User: Which surface of this Hedgehog/intein hint domain protein from Bacillota does the nanobody cover?

Target: MSTKGASNRYPTTRNGNHRMTSGHINYAWAKAFNKRTLYDHFRRHGEQMKCDTQEAYAAKAVKFANTIDKKNCISFVAKNGTTFKFNKKDGTFAVIIKEKIVVTYFKPQEGIAYYRHQIELNKKK

Starting nanobody: QLQLVESGGGLVQAGGSMRLSCAASRNIDNFTMGWHRQAPGKQRELVAKIFVDLTKYADSVKGRFTISRDNTKNTVYLQMNSLKVEDTAVYYCAADNGLLGLDYWGQGTQVTVSS

The predicted pose of the binder on its target:
């Protein structure tokens, strides 16, 4: 599936009403990890992300996608609706497609440079 | 699916130079490309890797080996200078794309450094 570049923005529509107060987690945005590729991603990244099962890996990925952390997380939304999210504190990176499915979840060893390269590749599409 | 084909290995005298090439069957721009090596009886180890223009080297090869890439040719190079007998190994090209959860490996090329 191809991705296209878009303006740099992060969804902010929940800022006022439930900005993750008292540990609240918004599960309404990202629904699941992509079932067709989950095994490959778990095999490659599961140990790094401290997950013993595919189910735990998928759950952690969805939780990361749904967690609002303006202090540590940055994001970019491409024109095709794909969201790229990066946690500057621990290096966690995720990709969520417009269907609200997580397709990528890991910690790139290149850190923020990996995130920035994805933005470069996708803002001109 | 990505195919990787190494070339350029062979026999070289200690102190000499050799350049390895790794041709990829498609675009590698969003891959971390790397060279690993495995000497007889030892575990495979990272030699060098490159992502875009960011490089990393094993301590044992710093200053002697240089990794580079030419994305227009889908090719990664390892320039090996000041070769030592302990550099003798099978050298493998690897491509890693964490975004897709996939990695790919070449079949390897033998480098033998004689004293």
């Amino acid at each position: 599936m191809s991705t296209k570049g878009a303006s740099n923005r992060y969804p902010t529509t929940r800022n006022g009403n439930h900005r993750m107060t008292s540990g609240h987690i918004n599960y309404a945005w990202a629904k699941a990890f992509n079932k067709r590729t989950l095994y490959d991603h778990f095999r490659r990244h599961g140990e790094q992300m401290k997950c013993d099962t595919q189910e735990a890996y998928a759950a952690k990925a969805v939780k990361f996608a749904n967690t609002i952390d303006k202090k540590n997380c940055i994001s970019f939304v491409a024109k095709n609706g794909t969201t790229f999210k990066f946690n500057k504190k621990d290096g966690t990176f995720a990709v969520i497609i417009k269907e609200k499915i997580v397709v990528t979840y890991f910690k790139p060893q290149e850190g923020i440079a990996y995130y920035r390269h994805q933005i470069e590749l996708n803002k001109k599409k | 699916q990505l195919q990787l084909v190494e070339s350029g290995g062979g026999l070289v005298q200690a102190g000499g130079s050799m350049r390895l090439s790794c041709a990829a069957s498609r675009n590698i721009d969003n891959f971390t490309m790397g060279w690993h090596r495995q000497a007889p009886g030892k575990q495979r180890e990272l030699v060098a890797k490159i992502f875009v223009d960011l490089t990393k080297y094993a301590d044992s090869v710093k200053g002697r080996f240089t990794i580079s890439r030419d994305n227009t040719k889908n090719t990664v190079y390892l320039q090996m200078n000041s070769l030592k007998v302990e550099d003798t190994a099978v050298y493998y090209c690897a491509a890693d794309n964490g975004l897709l959860g996939l990695d790919y490996w070449g079949q390897g090329t033998q480098v033998t450094v004689s004293s």

Expert: It covers two helical patches, target Asp40 to His45 and Ala113 to Leu121, plus nearby strands and a loop bearing Gln109 and Glu110. Binder CDR1 and CDR2 meet that loop and the second patch, while CDR3 reaches both patches and the strands. Numbering is sequential along each chain, without an antibody scheme. All structures and binding changes here are computed, not measured.

User: What does K49T/N97Q do to the binder in round one?

Expert: Predicted binding is reduced, so the starting design remains the current lead. Binder Lys49 originally hydrogen-bonds to target Gln109, and Asn97 grazes target Tyr114. Threonine may be too short for that bond, but the variant has no reliable pose to check.

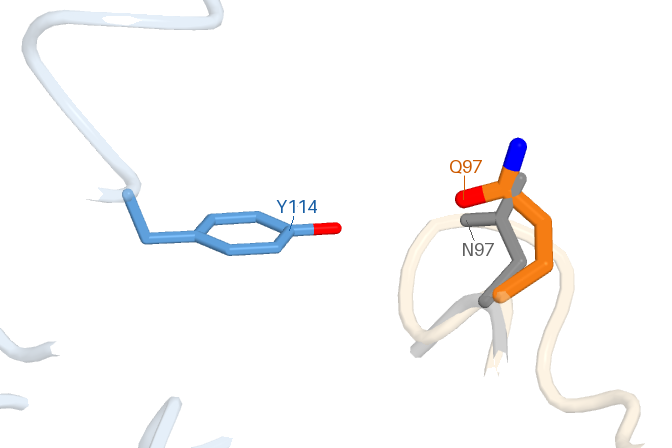
N97Q beside target Tyr114, with the old side chain gray, the new one orange and target residues blue. Throughout, dashed lines are the polar contacts of just the one model drawn; the text counts only contacts that most of the models share.

User: And D53K/L99M?

Expert: Predicted binding is improved, and this becomes the current lead. Binder position 53 has no stable contact either way. At 99, leucine rests against target Gln118, whereas methionine also reaches Phe93, Val95 and Thr104. Its backbone keeps a hydrogen bond to target Thr104 and trades Tyr114 for His41. A flexible, nonpolar chain plausibly suits this largely hydrophobic pocket, though the mutations are not separated.

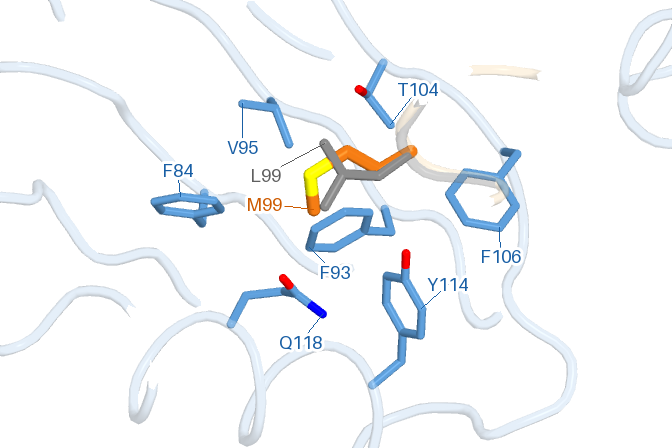
L99M among target Phe93, Val95, Thr104 and Gln118.

User: What about D96S/N97D?

Expert: Predicted binding is essentially unchanged, so neither is kept. Binder Asp96's salt bridge to target Arg44 becomes a serine hydrogen bond, and Asp97's backbone also bonds to that arginine. Binder Gly98 loses its bond to target His45. These changes may offset one another.

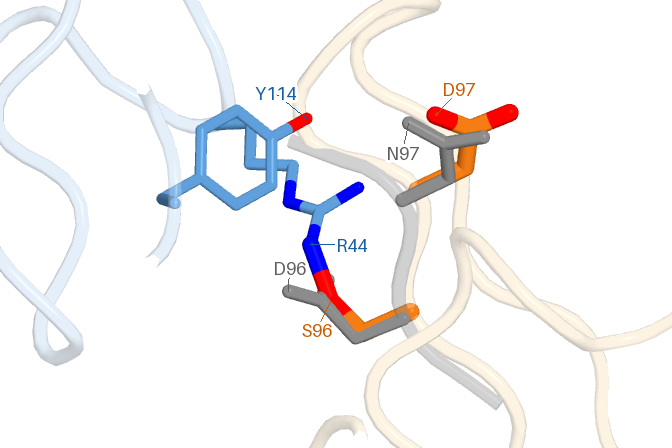
D96S/N97D near target Arg44 and Tyr114.

User: How does L54I/N97D fare?

Expert: It ranks about level, and the current lead stays. Binder Leu54 lies against target Glu110, while isoleucine only brushes Ala113. Binder Asp97 finds no lasting partner, and Met99 gains a backbone bond to target Tyr114. Leucine's packing at 54 appears dispensable here.

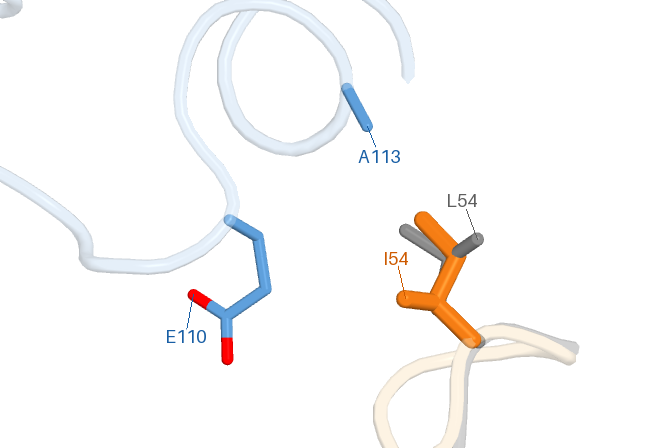
L54I beside target Glu110 and Ala113.

User: And N30Y/K49Y?

Expert: The modelled interaction gets much weaker, with no dependable pose. In the current lead, binder Asn30 hydrogen-bonds to target Gln118 and leans on Leu121, while binder Lys49 bonds to target Gln109. Bulky tyrosines may be unable to reproduce those polar contacts.

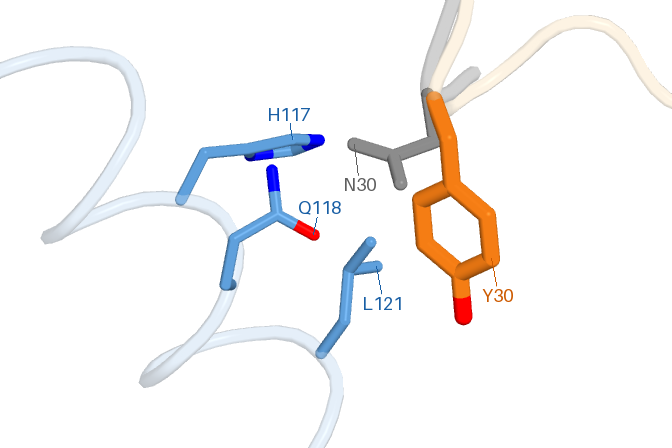
N30Y overlaid on the earlier pose, near target His117, Gln118 and Leu121.

User: What happens with G101A/L102P?

Expert: There is a large predicted loss. Binder Gly101 skims target Asp40, His41, Arg44 and His45, and Leu102 rests on target Asp40. The variant cannot be placed confidently. Proline restricts the backbone and might distort CDR3, but this round cannot apportion blame.

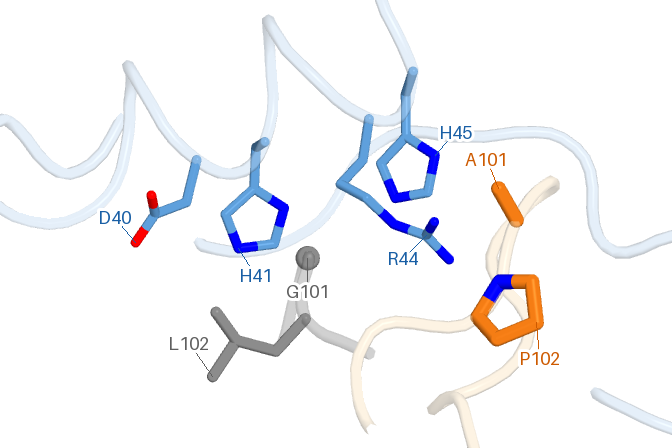
G101A/L102P overlaid on the earlier pose, by target Asp40, His41, Arg44 and His45.

User: And G98M/L100V?

Expert: It ranks lower. Binder Met98 lies against target His45 and Phe106 but lacks glycine's backbone bond to His45. Binder Val100 only grazes target His41, to which leucine's backbone bonds. The added packing apparently does not repay the lost hydrogen bonds.

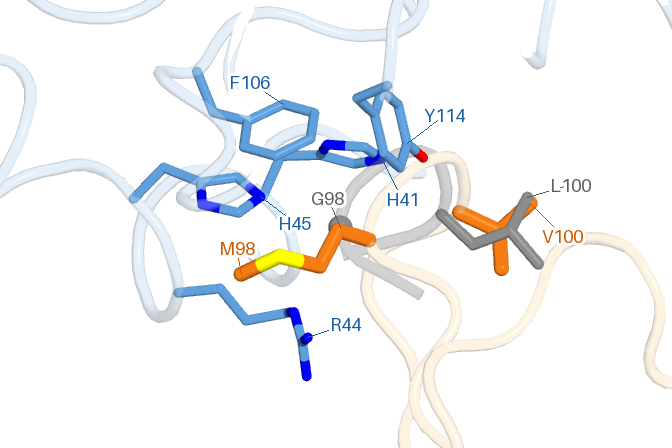
G98M/L100V near target His41, His45 and Phe106.

User: What does M99F/D103N do?

Expert: Predicted binding holds about steady, and neither is adopted. Binder Phe99 contacts target Phe84 and Val95, with backbone bonds to Thr104 and Tyr114. Binder Asn103 still touches target Arg44 but loses aspartate's salt bridge. The pocket seems to accept an aromatic ring, although opposing effects could be cancelling.

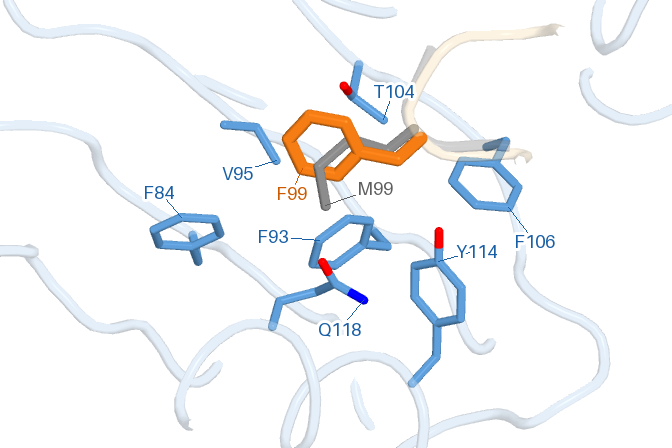
M99F among target Phe84, Val95, Thr104 and Tyr114.

User: And V52G/M99V?

Expert: This is predicted to diminish binding sharply, leaving no trustworthy pose. Glycine removes the binder side chain resting on target His117. Valine at 99 is short and branched, and may not reach target Phe93 and Val95 as methionine does.

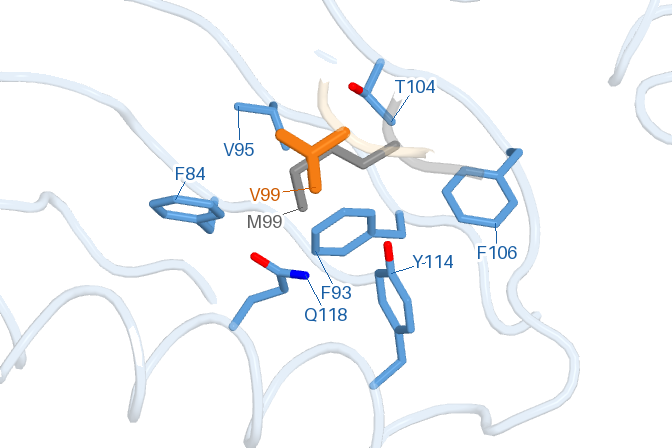
M99V among target Phe93, Val95 and Thr104.

User: How about T32G/L100Y?

Expert: It ranks far lower, and its placement is uncertain. Glycine lacks the hydroxyl that binder Thr32 can offer target Glu110. Tyrosine might also disturb the backbone bond from binder position 100 to target His41.

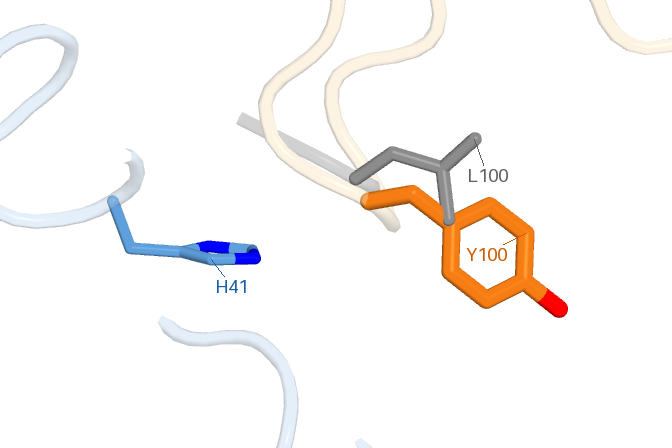
L100Y beside target His41.

User: And F51I/G101H?

Expert: Predicted binding is greatly reduced, without a clear pose. Binder Phe51 spreads across target Glu110, Tyr114 and His117, a surface isoleucine probably covers less well. Histidine at 101 may crowd the target helix that glycine skims.

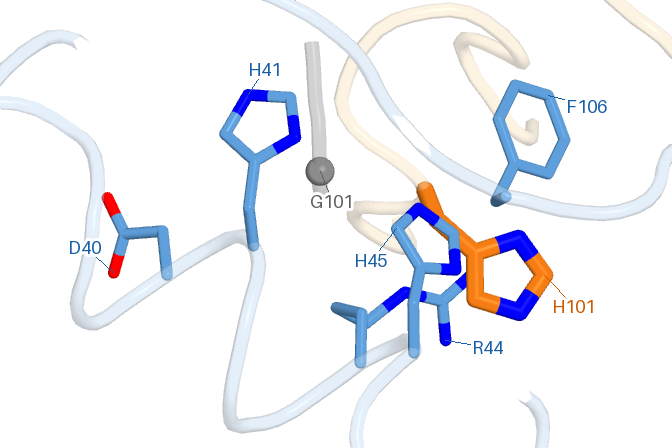
G101H overlaid on the earlier pose, by target Asp40, His41, Arg44 and His45.

User: What comes of G98P/M99A?

Expert: The modelled interaction gets weaker. Binder Pro98 keeps the backbone bond to target His45 and adds contact with Phe106. Binder Ala99 still bonds to target Thr104 but loses methionine's packing, and Leu100 loses its bond to target His41. An underfilled pocket is a plausible cause.

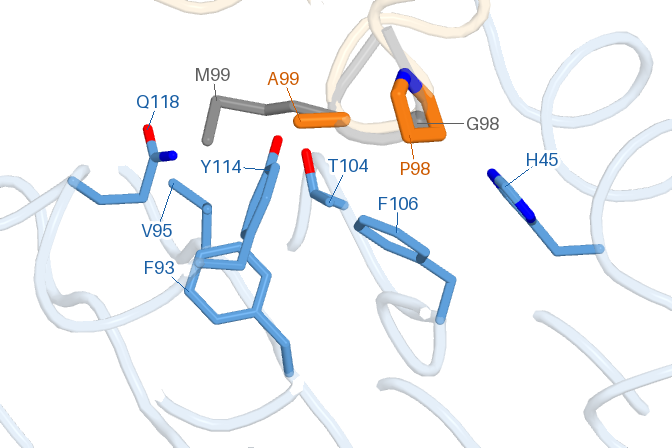
G98P/M99A near target His45, Thr104 and Phe106.

User: And F51D/G101Y?

Expert: The predicted loss is large, and no reliable pose emerges. Aspartate replaces the binder's aromatic ring with a negative charge near target Glu110, which could repel it. Tyrosine may be too big for the space beside target His41.

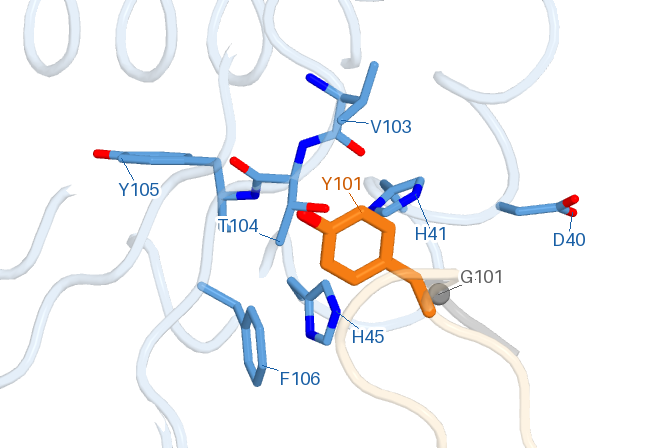
G101Y overlaid on the earlier pose, near target Asp40, His41, His45 and Phe106.

User: What about M99Q/G101S?

Expert: It ranks much lower, with its contacts unresolved. Glutamine has roughly methionine's length, but its polar amide probably suits target Phe93 and Val95 poorly. Serine adds a hydroxyl at binder position 101 that may lack a partner.

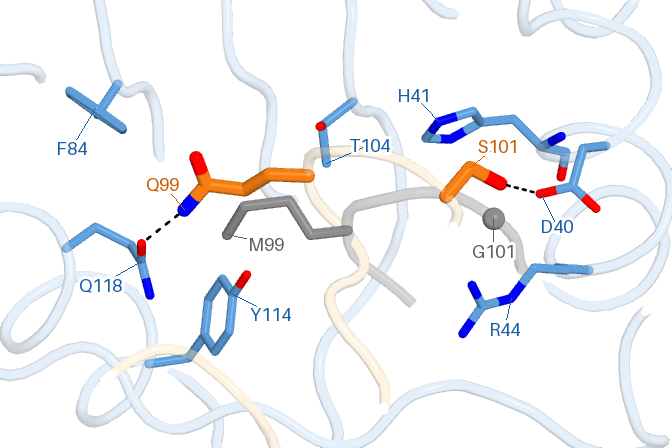
M99Q/G101S near target His41, Arg44, Phe84 and Tyr114.

User: And K49Y/N97V?

Expert: Predicted binding is reduced. The binder gives up the lysine that bonds to target Gln109 and the asparagine that brushes Tyr114. No firm pose shows what replaces them. Every replacement of binder Lys49 so far accompanies a loss, though always alongside another mutation.

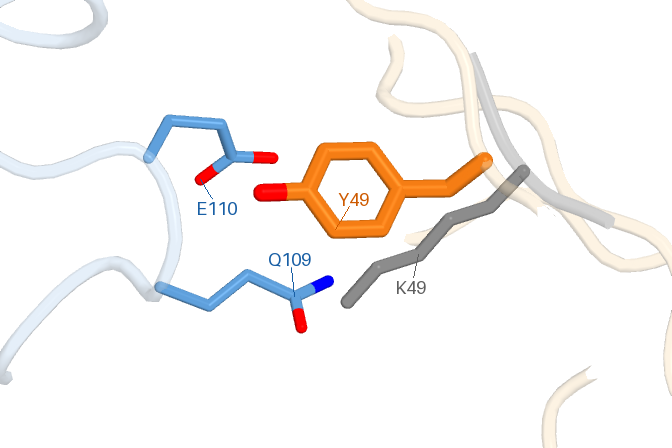
K49Y beside target Gln109 and Glu110.

User: How does N97D/M99L compare?

Expert: It is predicted to diminish binding. Binder Leu99 keeps methionine's backbone bonds and touches target Phe93, Thr104 and Tyr114, but misses Val95 and Gln118. Binder Asp97 has no stable contact, and Gly98's bond to target His45 disappears. Since N97D also appears in two neutral rounds, this suggests that methionine fits better than leucine.

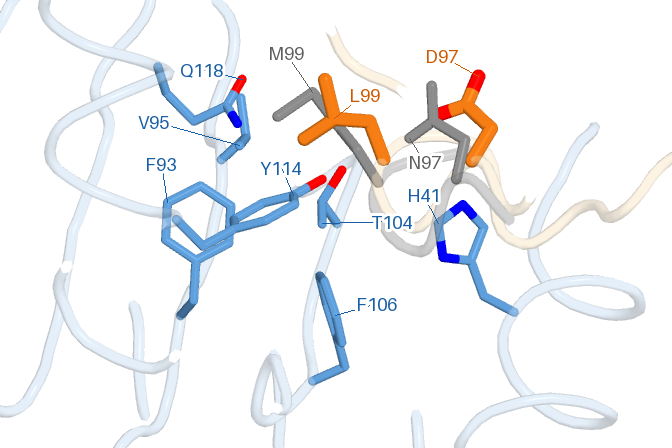
N97D/M99L with target Phe93, Val95, Thr104 and Tyr114.

User: And M99A/L100R?

Expert: The modelled interaction is far weaker, with no settled pose. Alanine presumably leaves the pocket around target Phe93 and Val95 underfilled again. Whether arginine preserves binder Leu100's backbone bond to target His41 is unknown.

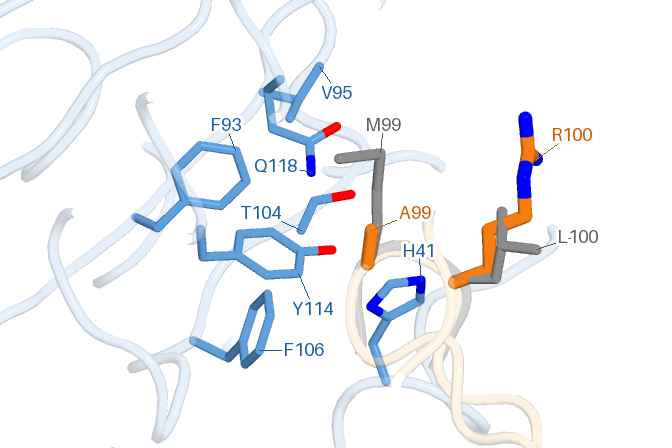
M99A/L100R near target His41, Phe93 and Val95.

User: What does F51G/L100K give?

Expert: A steep predicted loss, again without a credible pose. Glycine removes the binder ring lying on target Glu110, Tyr114 and His117. That is a likely cost, though lysine near target His41 could contribute.

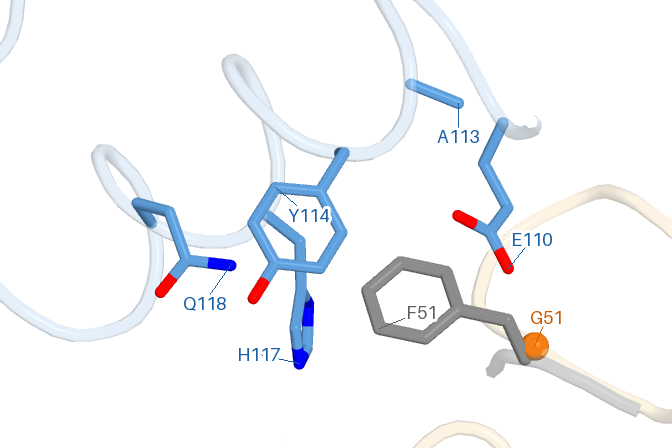
F51G overlaid on the earlier pose, near target Glu110, Tyr114 and His117.

User: And L100R/G101A?

Expert: This is predicted to boost binding greatly, and it becomes the current lead. Binder Ala101 nestles against target Asp40, His41 and Arg44, which glycine only skims. Binder Arg100 merely grazes target His41, losing the backbone bond, so its contacts do not explain the gain. Binder Met99 gains a backbone bond to target Tyr114 and stops leaning on Gln118.

Alanine's methyl group may fill a small gap, but neither mutation is isolated. Each also appears in a large predicted loss, with L102P or M99A, so a poor pair need not condemn both members.

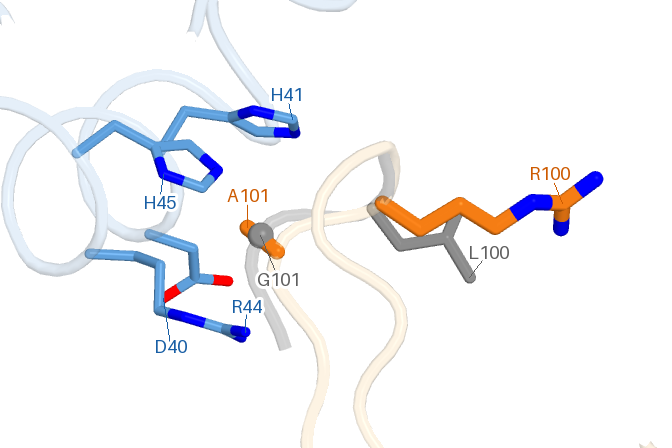
L100R/G101A beside target Asp40, His41, Arg44 and His45.

User: Which design ranks highest overall?

Expert: The one carrying D53K/L99M/L100R/G101A. It ranks far above the start, with moderate confidence in its predicted interface.

Final nanobody: QLQLVESGGGLVQAGGSMRLSCAASRNIDNFTMGWHRQAPGKQRELVAKIFVKLTKYADSVKGRFTISRDNTKNTVYLQMNSLKVEDTAVYYCAADNGMRALDYWGQGTQVTVSS

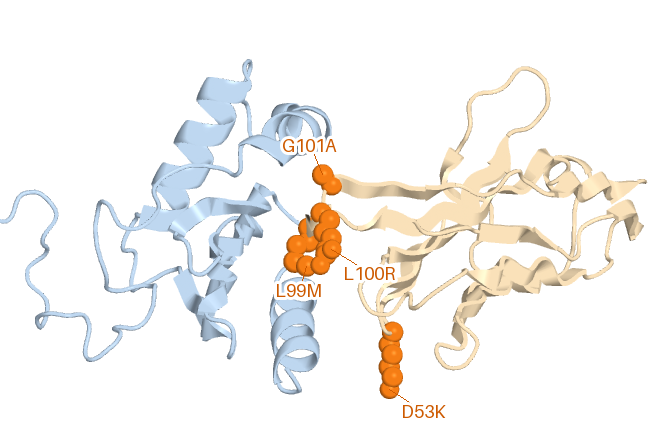
The whole final complex, with the target pale blue, the binder pale orange and side chains differing from the start as orange spheres.

User: What does this target want from a binder?

Expert: The predictions favor a CDR3 with a sizeable hydrophobic side chain at 99, methionine or perhaps phenylalanine, reaching toward target Val95. They favor alanine at 101 against the target helix, in combination with Arg100. Binder Gly98 and Leu102 supply backbone bonds, and Asp96 pairs with target Arg44, although serine is tolerated there alongside N97D.

Elsewhere, the best design keeps binder Phe51 and Val52 as nonpolar cover for target His117, with Asp29, Asn30, Thr32 and Lys49 providing the binder's hydrogen bonds.

Because mutations come in pairs, the warnings are inferences. The predictions disfavor short or polar residues at binder position 99, bulky rings at 101, proline at 102, and giving up Lys49 or the aromatic ring at 51.